# An antibody Fv against a charged loop of a Lactococcus DUF771 protein

The surface covered by this antibody Fv centred on a short helix and the glutamate-rich loop that follows it in a DUF771 domain-containing protein from Lactococcus. It offered charged side chains, accessible backbone groups and a little nonpolar surface.

Target sequence: MEQQMLTAQVTLVIPEDKVLIDKVEYQELKKSHLVTIDSMQEFCSYAGWSPDTMTKILLKPSIRNSIDIERNEEGWAYYGLGQGNHWWFLAEQAMDFIKNDLKKYIGK

Starting Fv: VH: QVQLVESGPALVKPTQTLTLTCSFSGFSLRERRASFSWIRQPPGKALEWLALIGPIGRKSYSSSLKTRLTISKDTSKSQVVLTMTNMDPVDTATYYCARLSSLSPGTGQTIALWGRGTLVTVSS VL: QPVLTQPPSASGTPGQRVTISCSGSSSDFADYEISWYQQVPGTAPKLLIYGNDNRPSGVPDRFSGSKSATSASLAISGLQSEDEADYYCAALDDGGNRRIVFGGGTKLTVL

The two are predicted to dock like this:
């Protein structure tokens, strides 16, 4: 495959000067500038679920192995288990989970 | 194709500090968030876990060696570094760098990739 | 600290099926995902089995894994002379601080 060209038509706010970067570095810059959700309470406020219910869902091994930052390179949740640890989340992926995946676990 | 290459081999005198560097070949965004571990194996003996560093820099150590070990990750250099203080002849071993990965959806991390190993000899 | 126990040795003749056990002394063993590594003398270990019973690409299907609440097994069917190696089970204990636990290893001899 010949040279890869990036056309910048994304909705991100870019400084006055446009910057062309390769596809992989662009995605990492986007991720590294994402806001976090800094508590289970905040996460639950966006979902409309109680912290107890949300915690039970997120502790299921198949879910945790997929989303836990410590268990998966694609993870987005930091599990605030144990003393001195607090739940936090990468906001983009967490909101996507709320919008697209959470309903699968209603009543479970 | 990612490879793990340990520095060395090394000849170290008792009481000296060992520093081992694990370099990954190639540069990948996945390495920035990978978990890495150091494992050693004395000649003719079993594998012994030493240390692990997680995707956001959380570190853990073998309880018996905790006071002697430091692990760090420098993603800008594609390196993981192990430091072990107060070396003794019983620490003579092959030292391996390892990368952990989740290889299937829903499975936990496992050691998917081992370095070739580096011999560390501690003698007076 | 969790302990994984393996027999120190095992043997078989070409064509036979051999099993190597890995047992845990802790009630947490039921929750572990067991991996298996093959180490030919003088080389680095290689992953054979992960997640109790999954084979990574490139591992022959004559290698298989299984697990119960108290033990895990690696089975090698159709034993070949190149299977002579050391075999280690391992788990990632993620109950507090993350740590890797290895079994003591089993030396497999092909007679």
């Amino acid at each position: 495959m010949e040279q890869q060209m990036l056309t910048a038509q994304v909705t991100l706010v870019i400084p006055e000067d446009k910057v062309l970067i390769d596809k992989v570095e662009y995605q990492e810059l986007k991720k590294s500038h994402l806001v976090t959700i800094d508590s289970m309470q905040e996460f639950c406020s966006y979902a409309g679920w109680s912290p107890d219910t949300m915690t039970k869902i997120l502790l299921k091994p198949s879910i945790r192995n997929s989303i836990d930052i410590e268990r998966n390179e694609e993870g987005w949740a930091y599990y605030g288990l144990g003393q001195g640890n607090h739940w936090w989340f990468l906001a983009e992926q967490a909101m996507d989970f709320i919008k697209n995946d959470l309903k699968k676990y209603i009543g479970k | 194709q990612v490879q793990l290459v340990e520095s060395g081999p090394a000849l170290v005198k008792p009481t000296q500090t060992l520093t081992l560097t694990c370099s990954f070949s190639g540069f990948s965004l996945r390495e920035r968030r990978a978990s890495f571990s150091w494992i050693r194996q004395p000649p003719g003996k079993a594998l012994e876990w030493l240390a692990l560093i997680g995707p956001i820099g959380r570190k853990s150590y073998s309880s018996s060696l905790k006071t002697r070990l430091t692990i760090s990750k420098d993603t800008s250099k594609s390196q993981v570094v192990l430091t072990m203080t107060n070396m003794d002849p019983v620490d003579t071993a092959t030292y391996y760098c390892a990368r952990l990965s989740s290889l299937s959806p829903g499975t936990g991390q496992t050691i998917a990739l081992w370095g070739r190993g580096t011999l560390v000899t501690v003698s007076s | 600290q969790p302990v994984l126990t393996q027999p120190p040795s095992a043997s078989g003749t070409p064509g036979q099926r051999v099993t190597i056990s890995c047992s845990g002394s802790s009630s947490d063993f039921a929750d572990y995902e067991i991996s298996w590594y093959q180490q030919v003398p003088g080389t680095a270990p290689k992953l054979l089995i992960y997640g109790n019973d999954n084979r990574p690409s490139g591992v022959p299907d004559r290698f298989s894994g299984s697990k119960s609440a108290t033990s895990a097994s690696l089975a090698i069917s159709g034993l070949q002379s190149e299977d002579e190696a050391d075999y280690y089970c391992a788990a990632l204990d993620d109950g507090g601080n993350r740590r890797i636990v290895f079994g003591g290893g089993t030396k497999l001899t092909v007679l």

All structures and binding effects described here were predicted by computation, not measured. Numbering is sequential along each chain. Binder residues carry VH or VL, and unlabelled residues belong to the target.

In the starting model, VH Arg30 and VH Arg99 formed salt bridges with Glu74 and Glu73, respectively, and VH Arg33 hydrogen-bonded to the loop's backbone. CDR-H2 lay against Ile69, Glu70 and Tyr78, while VL reached Asn65, Glu70 and Arg71. Each step was made on, and compared with, the best design so far, called the reference.

## The heavy-chain loops beside Asn65 and Glu70

The first step combined VH A34I and VH T107I, and predicted affinity turned out about the same. The original residues only grazed Glu73 and Asn65, respectively, and the larger isoleucines did no more. Elsewhere, VH Arg58 gained a salt bridge with Glu70, while VL Asp94 gained a backbone hydrogen bond to Arg64 but came near the like-charged Asp68. The starting Fv remained the reference.

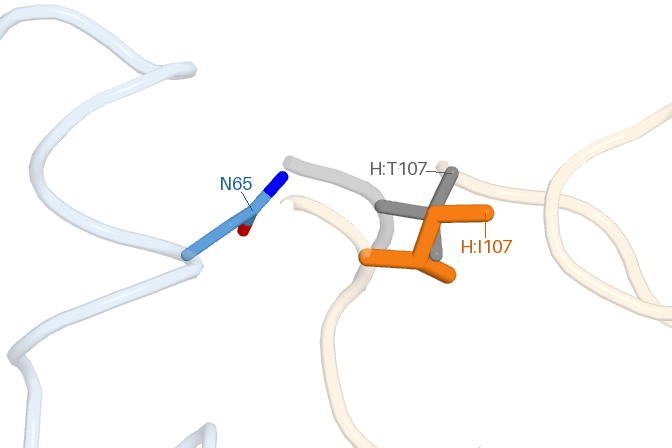
VH T107I beside Asn65, with the old side chain in gray, the new one in orange and the target in blue. Each close-up shows one of several predicted models, with close polar atoms joined by dashes; the text counts only contacts that most of the models share.

The binder bearing VH R58Y was predicted to engage the target less tightly than the reference did. The arginine had rested against Glu70, but the variant could not be placed reliably and was set aside. A positive side chain may have suited this acidic neighbour better than a neutral ring.

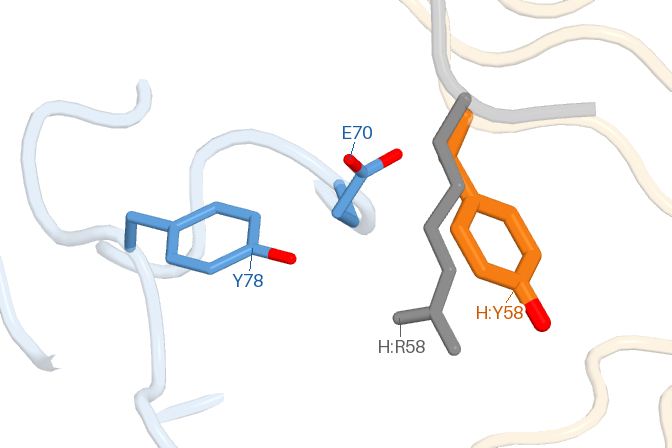
VH R58Y near Glu70 and Tyr78, with the variant laid onto the earlier design's pose.

With VH G108H, the modelled interaction was essentially unaffected. Histidine, like glycine, only brushed Asn65. The salt bridge from VH Arg58 to Glu70 appeared, while hydrogen bonds from VH Arg33 to the Gly75 backbone and from VL Glu33 to Asn65 disappeared. These changes may have balanced out, and the mutation was not kept.

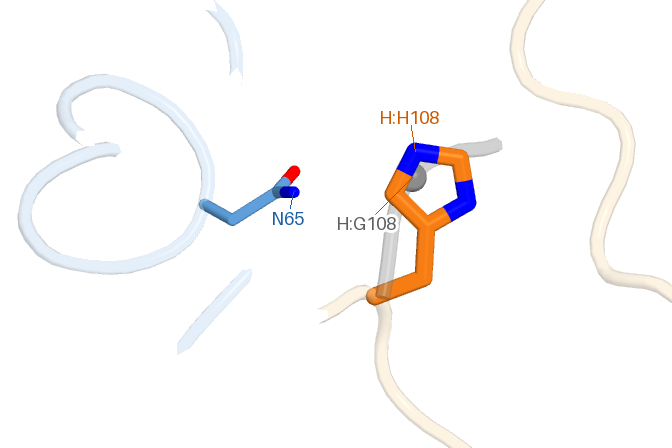
VH G108H beside Asn65.

The variant combining VH R58E and VH L100F was expected to bind less avidly than the reference. It gave no dependable pose and was dropped. Placing a carboxylate beside Glu70 plausibly caused repulsion, and both replacements of VH Arg58 had removed a positive charge. However, the mutation of VH Leu100, previously in marginal contact with Glu73, could also have contributed.

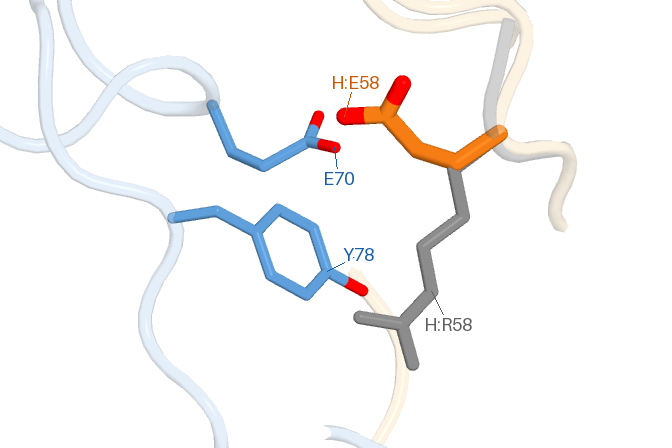
VH R58E near Glu70 and Tyr78, with the variant superimposed on the earlier design's pose.

Computed affinity following VH L29A and VH G108L was roughly unchanged. VH position 29 made no lasting target contact with either side chain. At VH 108, leucine settled against Asn65 and Arg71, where glycine had only skimmed Asn65. VH Arg58 again paired with Glu70, and VH Arg33 lost its bond to Gly75. The added packing brought no net advantage, so neither mutation was retained.

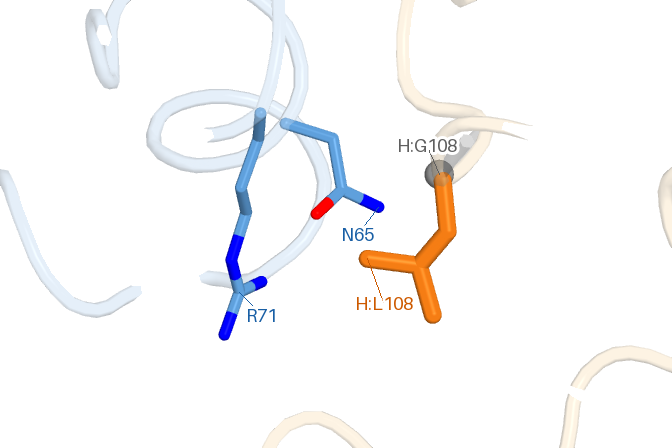
VH G108L with Asn65 and Arg71.

## CDR-L3 and CDR-H2 around Arg71 and Glu70

The next step introduced VL D94I, and the binder was predicted to hold the target less tightly than the reference. The aspartate had lain against Arg71 and formed a salt bridge with it. No trustworthy pose emerged for isoleucine, whose branched aliphatic side chain presumably gave up that pairing without offering a useful contact in exchange. The reference stood.

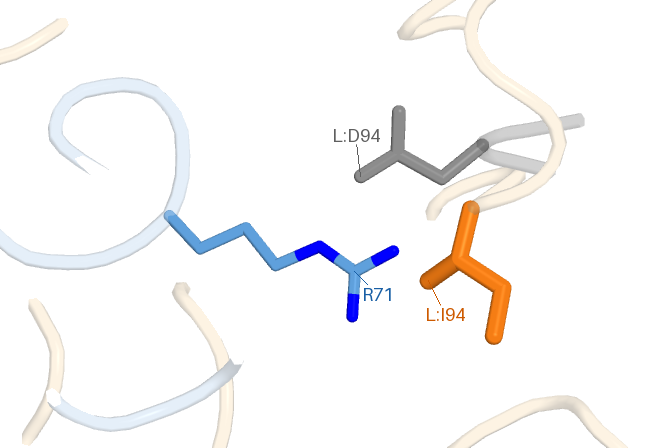
VL D94I beside Arg71.

The modelled interaction between the target and the VH G54H variant suffered. The glycine had scarcely touched Glu70, and the variant's placement was too uncertain for contacts to explain the loss. CDR-H2 may have needed glycine's small size or backbone freedom just before VH Pro55. Glycine was retained.

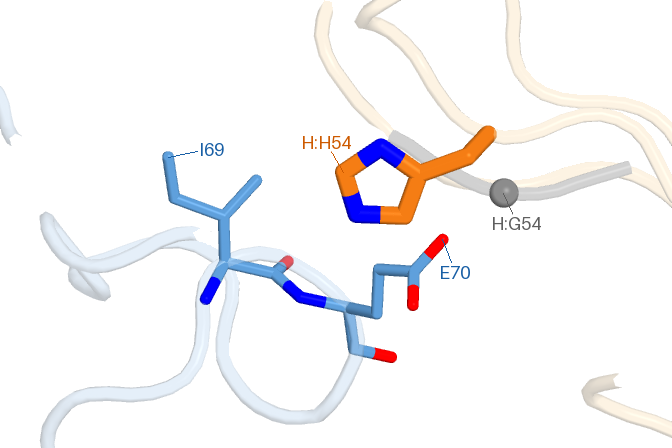
VH G54H near Ile69 and Glu70.

The VL D94W variant was predicted to bind far more avidly than the reference. Tryptophan gave up the salt bridge but still packed against Arg71, and it added a hydrogen bond to Asn65. The pose shifted: VH Arg33 gained a bond to the Asn72 backbone, VH Pro55 met Asn72 and Glu73, and VH Gly106 lost its backbone bond to Asn65.

The negative charge was therefore dispensable. An indole offers both a broad aromatic face suited to arginine and an NH donor, which may explain why it outperformed isoleucine, a side chain with neither. This variant became the reference.

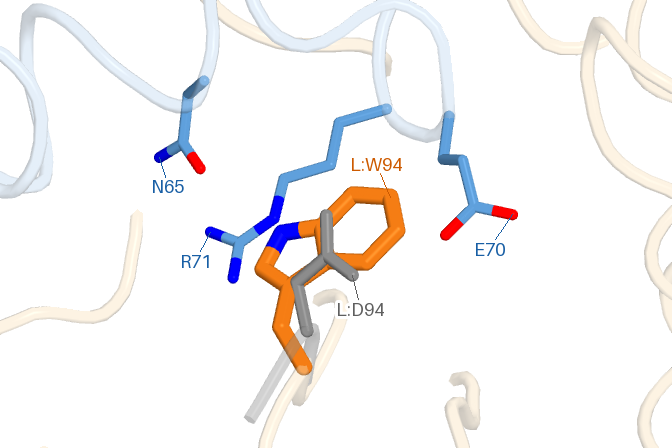
VL D94W with Asn65, Glu70 and Arg71, with the old binder laid onto the new pose.

## The Ser62 to Ser66 helix and the loop backbone

Predicted affinity following VH G106E turned out lower. Glycine had lightly touched Ser62 and Ser66, and glutamate added only a glancing contact with Asn65. Meanwhile, VH Arg33 lost its bond to the Asn72 backbone, and VH Pro55 lost its packing against Asn72 and Glu73. The larger, charged side chain may have unsettled the fit across the loop, and it was not adopted.

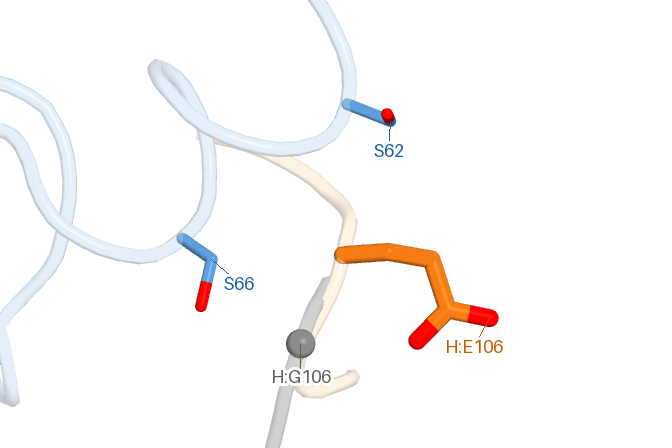
VH G106E beside Ser62 and Ser66.

The binder bearing VH R33Y was computed to engage the target far less tightly than the reference did. The arginine had packed against Ile69 and Glu73 and hydrogen-bonded to the backbone of Asn72, Glu73 and Gly75. The variant yielded no credible pose and was discarded. A guanidinium group can donate to several carbonyls at once, a role that tyrosine's lone hydroxyl probably could not fill.

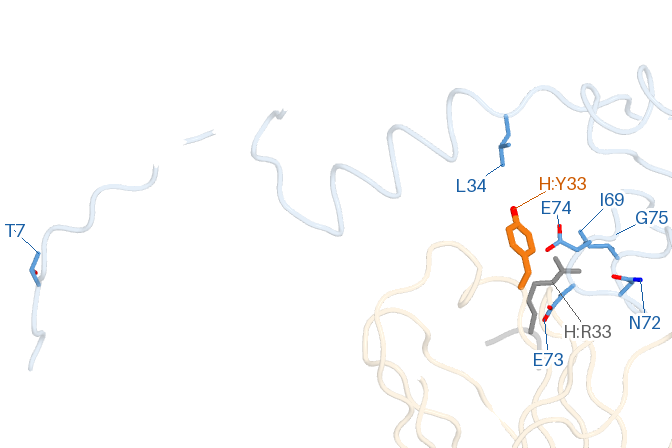
VH R33Y among target residues including Ile69, Asn72, Glu73 and Gly75.

## The heavy-chain contacts from Ile69 to Glu74

With VH I56L and VH Q109I together, the predicted interaction benefited. Leucine at VH 56 kept isoleucine's contacts with Ile69 and Glu70 and reached another segment of the target, packing against Ile21 and Tyr26 and making a backbone-to-backbone hydrogen bond with Asp22. At VH 109, isoleucine preserved glutamine's contact with Asn72 but lost the packing against Arg71 and the hydrogen bond to Glu73.

Elsewhere, VH Arg32 gained a salt bridge with Glu28 and VH Arg58 met Val19, while VH Arg33 released the backbone of Asn72 and Gly75. The wider footprint plausibly outweighed the losses, although neither mutation was tested alone. Both joined VL D94W in the new reference.

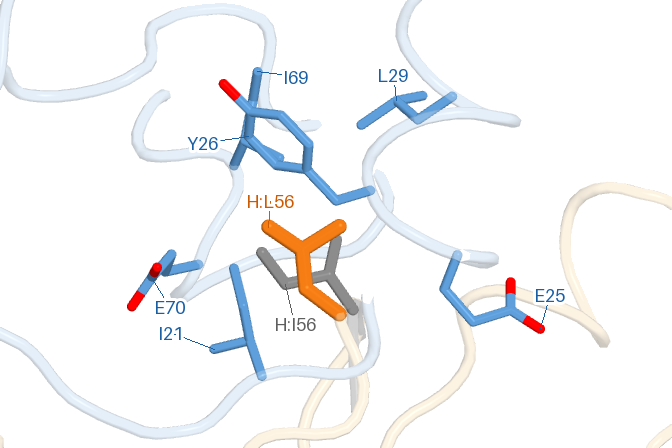
VH I56L with target residues including Ile21, Tyr26, Ile69 and Glu70, with the old binder laid onto the new pose.

The VH S102E variant was expected to bind far less avidly than the reference. The serine's backbone had hydrogen-bonded to Glu73, whereas glutamate bonded to Ser66 and Asn72 and rested against Ser66. VH Arg99 gained a salt bridge with Glu73 and VH Ile109 met Arg71, but VH Thr107 lost its backbone bond to Asn72. These exchanges did not readily explain so large a decline. Lost backbone bonds and extra negative charge near an acidic loop were possible causes. Serine stayed.

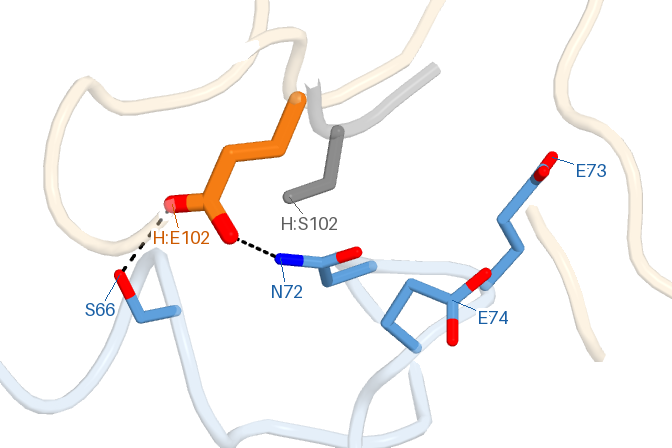
VH S102E with Ser66, Asn72, Glu73 and Glu74.

After VH R30T, computed affinity was about the same. Arginine had formed a salt bridge with Glu74, whereas threonine made no persistent contact, and VH Arg33 regained its bond to the Gly75 backbone. Either the ion pair contributed little, as is common in exposed positions, or the recovered bond may have compensated. The reference kept its arginine.

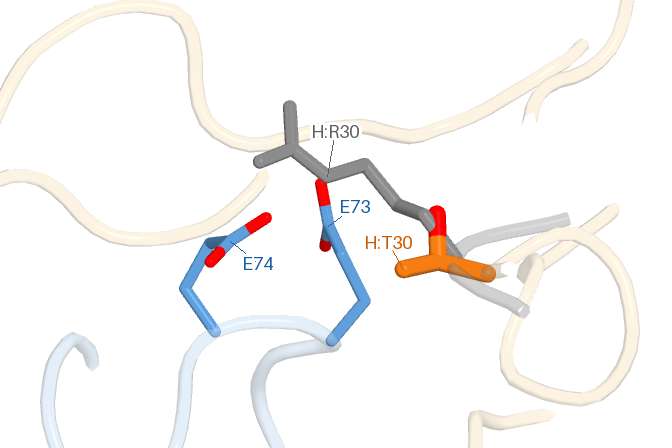
VH R30T near Glu73 and Glu74.

The binder bearing VH L56Y and VH G57S was predicted to engage the target far less tightly than the reference did. Leucine had nestled among Ile21, Tyr26, Ile69 and Glu70, with the adjacent glycine just touching Asp22. The variant could not be positioned with confidence and was not kept. Tyrosine may have been too bulky, or serine may have strained the loop, but the step did not separate these possibilities.

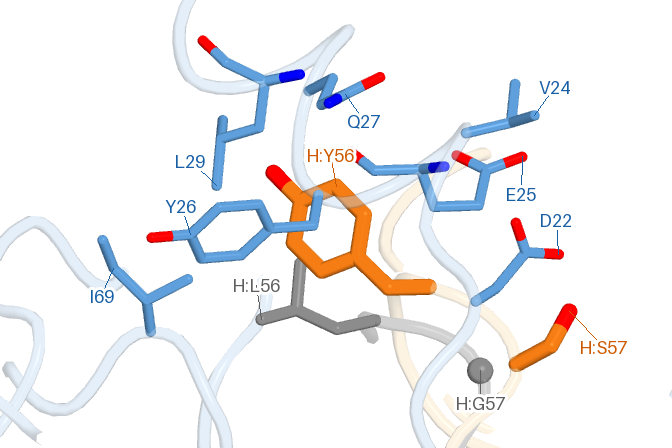
VH L56Y and G57S near target residues including Asp22, Tyr26 and Ile69, with the variant laid onto the earlier design's pose.

## The interface as a whole

The best design overall carried VL D94W, VH I56L and VH Q109I. It was predicted to bind far better than the starting Fv, and its interface was modelled with moderate confidence.

Final Fv: VH: QVQLVESGPALVKPTQTLTLTCSFSGFSLRERRASFSWIRQPPGKALEWLALIGPLGRKSYSSSLKTRLTISKDTSKSQVVLTMTNMDPVDTATYYCARLSSLSPGTGITIALWGRGTLVTVSS VL: QPVLTQPPSASGTPGQRVTISCSGSSSDFADYEISWYQQVPGTAPKLLIYGNDNRPSGVPDRFSGSKSATSASLAISGLQSEDEADYYCAALDWGGNRRIVFGGGTKLTVL

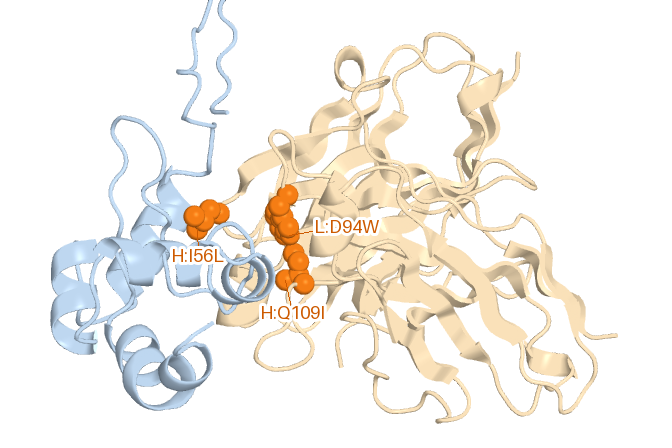
The whole final complex, with the target in pale blue, the binder in pale orange and the side chains that differ from the start as orange spheres.

The predictions favored tryptophan at VL 94, where it could pack against Arg71 and hydrogen-bond to Asn65. They also favored leucine at VH 56, spanning Ile21, Tyr26 and Ile69, in combination with isoleucine at VH 109. Arginine was preferred at VH 33, against the loop backbone, and at VH 58, beside Glu70, as were the small residues VH Gly54, VH Ser102 and VH Gly106. VH positions 29, 30, 34, 107 and 108 tolerated the mutations tried without benefit.

The changes to avoid, by the same predictions, were new glutamates facing this acidic site, tyrosine in place of VH Arg33 or VH Arg58, isoleucine at VL 94, and added bulk at VH 54 or at VH 56 and 57 together. The favored binder held the loop through backbone hydrogen bonds and arginines, with an indole and a leucine packed alongside.